# Fitting a nanobody to immunity protein Imm1

How can one binder satisfy a surface that mixes greasy side chains, opposite charges and loops with exposed backbone? Covering nonpolar atoms is usually favorable, but a polar group stripped of water needs a new partner. Our target, immunity protein Imm1 from Saccharothrix, poses this problem to a nanobody. Nothing here is measured: every structure and outcome is a computed prediction.

Target sequence, possibly a single domain: MTATEHPSLWGEQTGQVTVDVTAYATPEDLTRLLLAANPATGAGVGRAWLLRAGVEDDLPTLAVGMRGEVGALEWIDHAGGGRFVPVDGLNPDWAEYFLWGGIDQGMPPRAELPVQRVLEAVSEFVRTGRRPTSVDWVPETA

Starting nanobody: DVQLQESGGGLVQAGGSLRLSCAASGSTSRIFIMGWWRQAPGKEREFVARIHYSGHIKLADSVKGRFTISIDSAENTLALQMNRLKPEDTAVYYCFAIDVDAYWGQGTQVTVSS

In silico complex, binder last:
């Protein structure tokens, strides 16, 4: 059931932009959907989702983007831990990534990685609910 | 939960200005994006502007140079200053906010007469 034909992954039935990863039986169930939603190479903009491992208000968020051959990651600790990006991220400036409904969430500098590394991190997050260790993280403002 | 209340809409002649406000209340400390969408009769919703927690601003190309977005964090109030208004800016303007969920206001009508 979709009220307005918004692009979606699981969790969008209420118009919300977050995806609860505990709803997926395996990491491949989610990563397959992300790959299917990945914009064509050369489109110039990405799509983004906000992943959580549950429904509690203060759970961290893994912000995930897909933009062809690259994607993006940001770790958000809503309980005051701050925001983190990959130490080895590729983009020097903000990149355009759109949430459901065409909201330009954007991804900060250094958020972008080769898409396969993004999918590895998502797989780990689905399995563990914790900040992926396949990425070396630094504070966004560092 | 977050509640959003828009104000400031109305009727204005082309070339004029309006300032929209959106007050956020409730559990607002985790909001990291606020912004504006609009919808004209018979048309799809159109992104207008948003401001990120870092201060990073995005404006739609159709409003760049004419609209300014800002947030008063002490009052949890989002503002949209709209200058040099055109009849094609006529729409219902909706405030939105993002934390772990998305929230929308009820909308405020802006009508620009030629």

Numbering is sequential along each chain, not by an antibody scheme. Residues are the binder's unless marked as the target's. Each step is made on, and compared with, the best design so far.

## 1. Position 30

What does serine in place of Arg30, in CDR1, do?

Prediction: It is tolerated, with affinity about unchanged, and is not kept. Arginine rests against target His78, which serine hardly reaches, so that contact seems to contribute little.

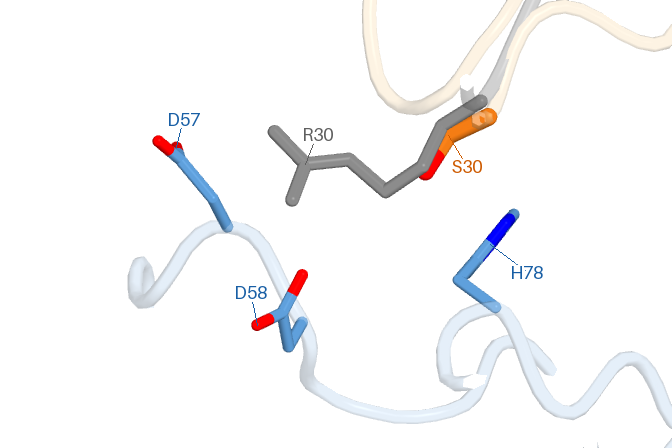
Serine (orange) in place of Arg30 (gray), near target Asp57, Asp58 and His78 (blue). These views use one predicted model apiece and draw its polar contacts as dashes; only those that persist from model to model count as bonds in the text.

## 2. Position 56

What about glutamate in place of His56, in CDR2?

Prediction: The design binds more weakly and is dropped. Histidine lies against target Trp94, which may favor a ring over a carboxylate, but the variant has no reliable pose to confirm this.

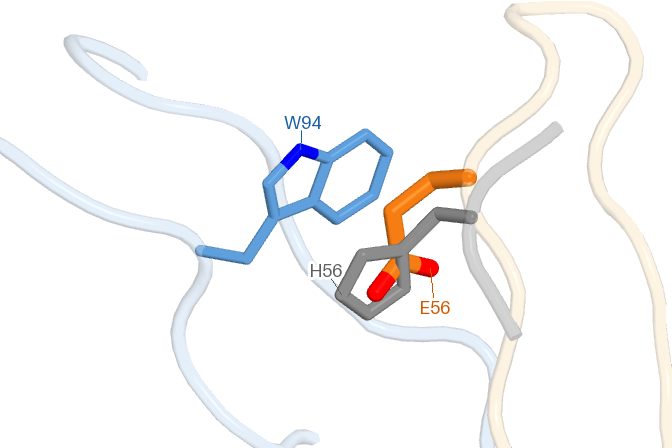
Glutamate in place of His56, with target Trp94.

## 3. Position 101

Does glutamate in place of Asp101, in CDR3, matter?

Prediction: Affinity is essentially unchanged, and aspartate stays. The pose shifts, but either acid only grazes the target around Thr18.

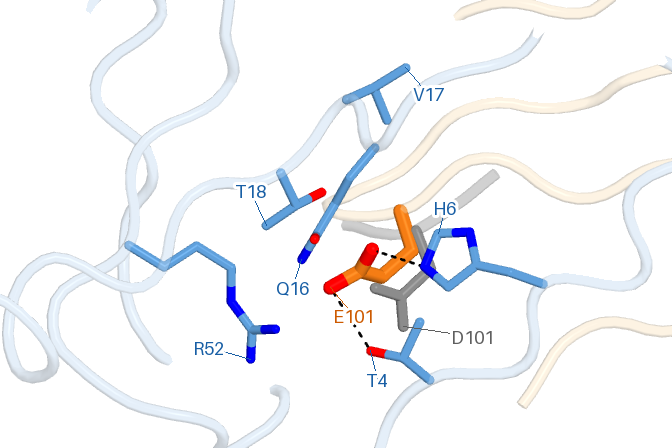
Glutamate in place of Asp101, with target Val17, Thr18 and Arg52.

## 4. Positions 29 and 52

How do leucine in place of Ser29 and arginine in place of His52 fare?

Prediction: The pair enhances affinity and is carried forward. Like histidine, Arg52 contacts target Trp94, but it adds a salt bridge to target Glu74 and hydrogen bonds to the backbone of target Gln105 and Gly106. These may outweigh the like charge of nearby target Arg83 and the loss of Tyr53's contacts. Neither residue at 29 makes steady contact, though the swaps are not separated.

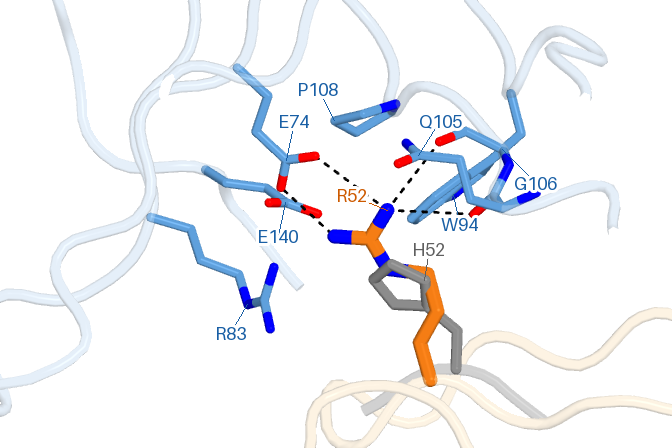
Arginine in place of His52, with target Glu74, Arg83, Trp94, Gln105 and Gly106.

## 5. Positions 52 and 56

What follows from tyrosine in place of both Arg52 and His56?

Prediction: Binding is much weaker, the pose is uncertain, and both are discarded. Tyrosine cannot reproduce the salt bridge to target Glu74, although either swap could be responsible.

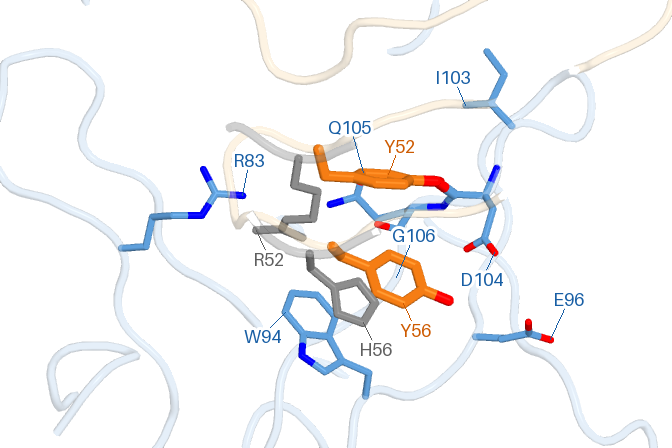
Tyrosines in place of Arg52 and His56, with target Arg83, Trp94 and Gln105.

## 6. Positions 50 and 101

And lysine in place of Arg50, with glutamate in place of Asp101?

Prediction: This is a far poorer binder, with no dependable pose, and is dropped. Arg50, in CDR2, hydrogen-bonds to the backbone of target Asp104 and Gln105. Since Glu101 is tolerated in step 3, suspicion falls on lysine, which keeps the charge but lacks arginine's broad array of donors.

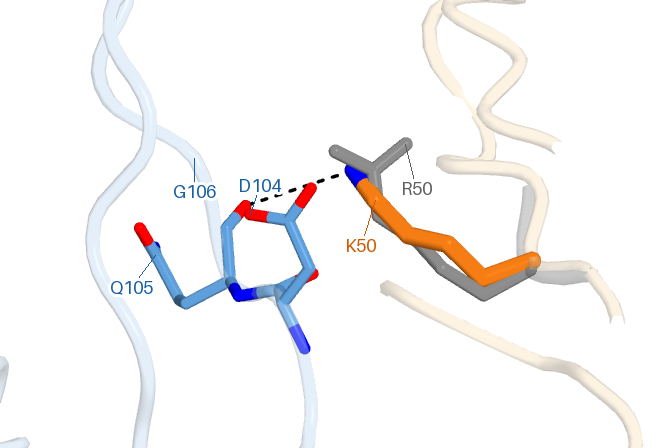
Lysine in place of Arg50, with target Asp104, Gln105 and Gly106.

## 7. Positions 30, 32 and 52

What of glycine in place of Arg30, leucine in place of Phe32 and serine in place of Arg52?

Prediction: The set is severely damaging and is rejected. It removes Arg52's network, the phenyl ring against target Leu50, and the salt bridge Arg30 now makes with target Asp57. Without a trustworthy pose, the blame cannot be divided.

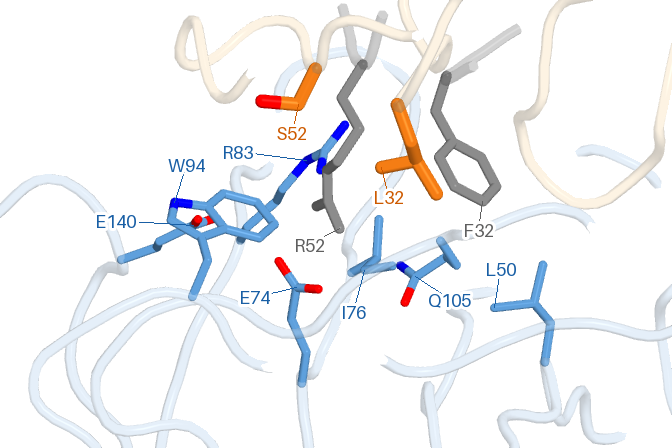
Serine in place of Arg52 and leucine in place of Phe32, with target Leu50, Glu74 and Trp94.

## 8. Positions 50 and 99

How about proline in place of Arg50 and leucine in place of Asp99?

Prediction: They reduce affinity and are not kept. Proline meets target Ile103, and Phe47 gains contacts nearby, but proline cannot donate arginine's hydrogen bonds, a plausible cost. Position 99 only brushes the target either way.

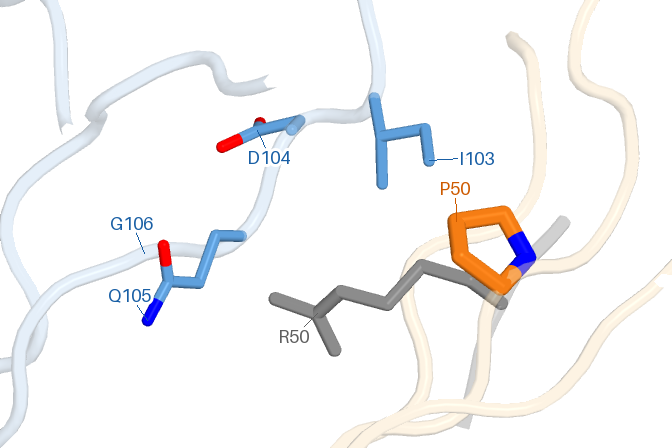
Proline in place of Arg50, with target Ile103, Asp104 and Gln105.

## 9. Positions 52 and 101

What happens with leucine in place of Arg52 and methionine in place of Asp101?

Prediction: Binding weakens, so neither stays. In a shifted pose, methionine settles against target Gly15 and Gln16. Leucine keeps the contact with target Trp94 but loses arginine's polar bonds, suggesting that nonpolar contact alone is insufficient there.

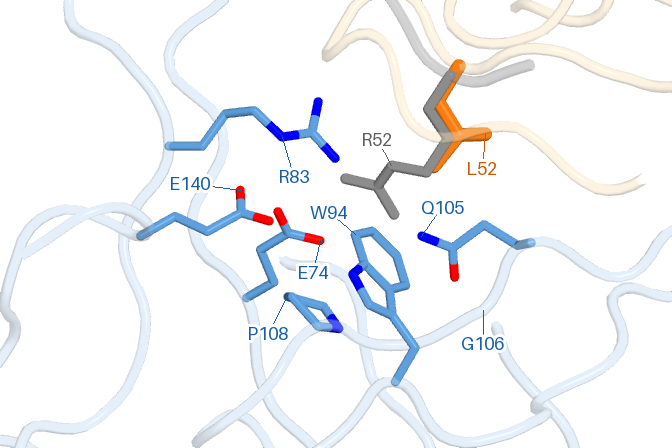
Leucine in place of Arg52, with target Glu74, Trp94, Gln105 and Gly106.

## 10. Position 30

Does isoleucine in place of Arg30 change things?

Prediction: It is tolerated, without a gain, and is set aside. The salt bridge to target Asp57 disappears while Leu29 comes to rest on that residue, so the charge looks dispensable.

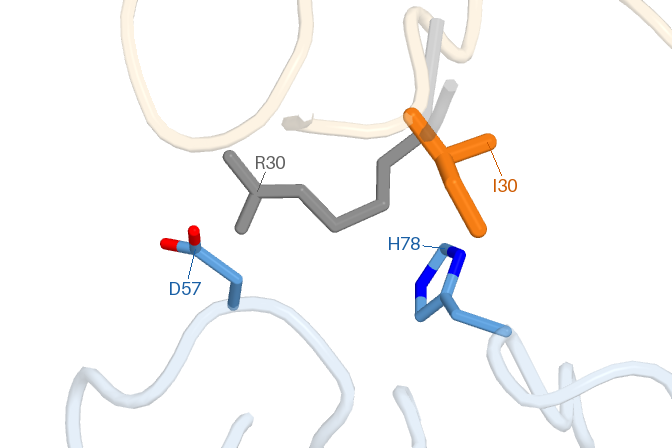
Isoleucine in place of Arg30, with target Asp57 and His78.

## 11. Positions 52 and 56

What about glutamate in place of Arg52 and methionine in place of His56?

Prediction: Affinity falls sharply, and both are dropped. An acid might be repelled by target Glu74, and the histidine ring against target Trp94 is gone too, but no credible pose emerges to test either idea.

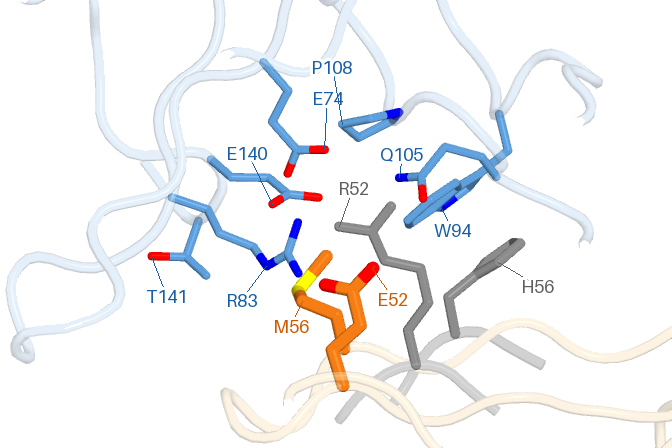
Glutamate in place of Arg52 and methionine in place of His56, with target Glu74, Arg83 and Trp94.

## 12. Positions 30, 33 and 101

How do glycine in place of Arg30, glutamine in place of Ile33 and tyrosine in place of Asp101 combine?

Prediction: They make a poorer binder and are not retained. Glycine's backbone hydrogen-bonds to target His78, glutamine bonds to the backbone of target Asp104, and tyrosine covers target Gly15 and Gln16. However, Arg50 trades its backbone hydrogen bonds for a salt bridge to target Asp104, and Phe96 leaves target Ile103, which may offset the gains.

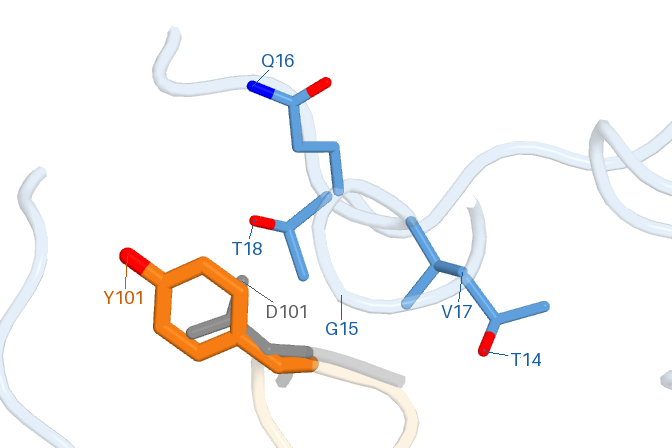
Tyrosine in place of Asp101, with target Thr14, Gly15 and Gln16.

## 13. Positions 32, 54 and 101

What of isoleucine in place of Phe32, glycine in place of Ser54 and tyrosine in place of Asp101?

Prediction: The design binds more tightly and becomes the best design so far. Isoleucine extends phenylalanine's contact with target Leu50 to Thr61 and His78. Tyrosine lies on target Gly15 and Gln16, and neighboring Val100 pairs backbones with target Val17. Position 54 stays peripheral. Closer fit in two places may explain the gain, but the credit is shared.

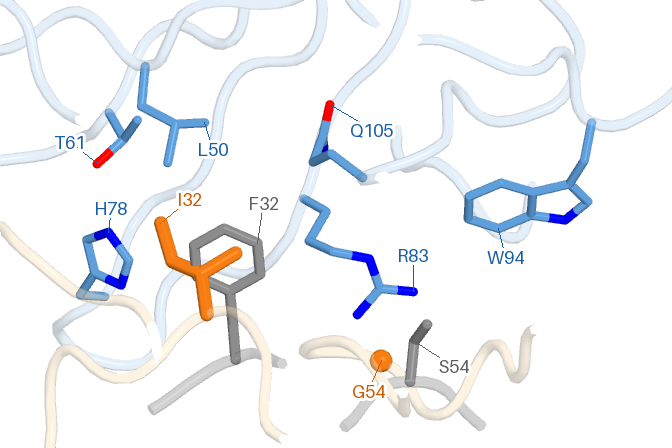
Isoleucine in place of Phe32 and glycine in place of Ser54, with target Leu50, Thr61, His78 and Arg83.

## 14. Position 33

What does glutamine in place of Ile33, in CDR1, do alone?

Prediction: It strengthens binding and is kept. Isoleucine simply touches target Ile103 and Gln105, whereas the amide hydrogen-bonds to target Gln105 and the backbone of target Asp104. Arg50 adds a salt bridge to that aspartate, this time retaining its backbone bonds. Glutamine apparently completes a polar network.

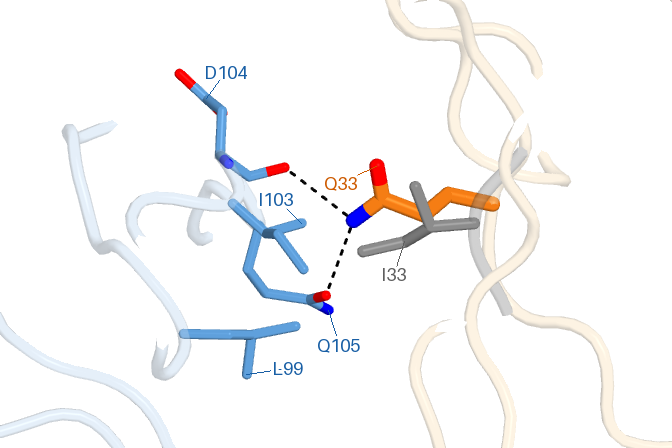
Glutamine in place of Ile33, with target Ile103, Asp104 and Gln105.

## 15. Positions 33 and 100

And tyrosine in place of Gln33, with leucine in place of Val100?

Prediction: The pair greatly reduces affinity and is discarded. Tyrosine still bonds to the backbone of target Asp104 but loses the hydrogen bond to target Gln105. Leucine touches target Thr18 but forfeits the backbone bonds to it. Either larger side chain may disturb the fit.

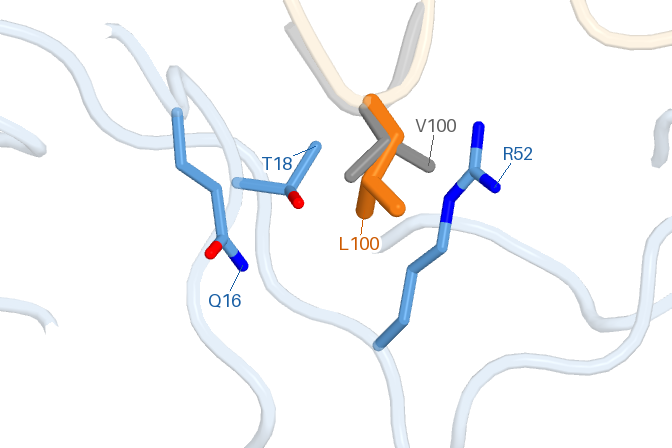
Leucine in place of Val100, with target Gln16, Thr18 and Arg52.

## 16. Position 96

How does tryptophan in place of Phe96, in CDR3, fare?

Prediction: It is highly damaging, so phenylalanine stays. The larger ring makes fuller contact with target Ile103, yet Leu29 loses target Asp58 and His78, and Ile32 loses target Ile76. The added bulk may tilt the binder, loosening CDR1.

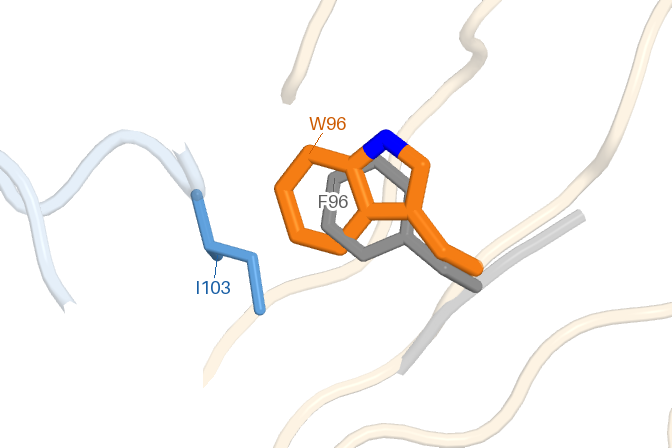
Tryptophan in place of Phe96, with target Ile103.

## 17. Position 30

What does glycine in place of Arg30 do alone?

Prediction: It is advantageous and is carried forward. Arginine forms a salt bridge with target Asp57 but now sits near the like charge of target Arg52. Glycine hydrogen-bonds through its backbone to target Arg52 and to the backbone of target Asp57. Since serine and isoleucine are neutral in earlier designs, glycine's flexibility may matter beyond removing the charge.

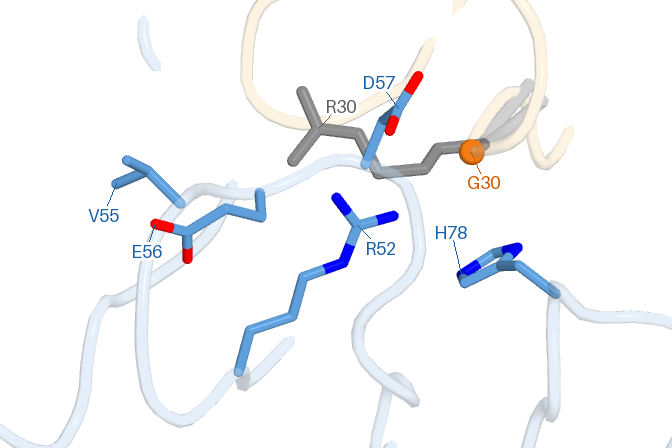
Glycine in place of Arg30, with target Arg52, Asp57 and His78.

## What this target wants

Step 17 gives the overall best design, predicted to bind far more tightly than the start, with a confidently modelled interface. It carries Leu29, Gly30, Ile32, Gln33, Arg52, Gly54 and Tyr101.

Final sequence: DVQLQESGGGLVQAGGSLRLSCAASGSTLGIIQMGWWRQAPGKEREFVARIRYGGHIKLADSVKGRFTISIDSAENTLALQMNRLKPEDTAVYYCFAIDVYAYWGQGTQVTVSS

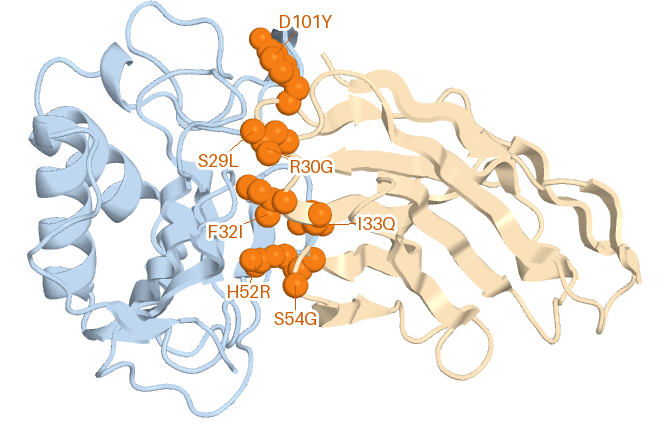
The final complex, with the target pale blue, the binder pale orange and changed side chains as orange spheres.

The predictions favor hydrogen-bond donors facing target Asp104 through Gly106: Gln33, Arg50 and Arg52, the last also pairing with target Glu74. Around them, Lys58 bridges target Glu96 and Asp104, His56 meets target Trp94, and framework Trp37 covers target Ile103.

In CDR1, they favor flexible Gly30 beside target Asp57 and branched, nonpolar Ile32 against target Leu50 and Ile76. In CDR3, they favor Val100 pairing backbones with target Val17 and Thr18, and aromatic Tyr101 over target Gly15 and Gln16.

They disfavor glutamate at 56, tryptophan at 96, enlarging 33 and 100 together, and every combination tried that removes Arg50 or Arg52. Context matters too: the swaps that weaken predicted binding in step 12 all appear in the final design, alongside Ile32 and Gly54.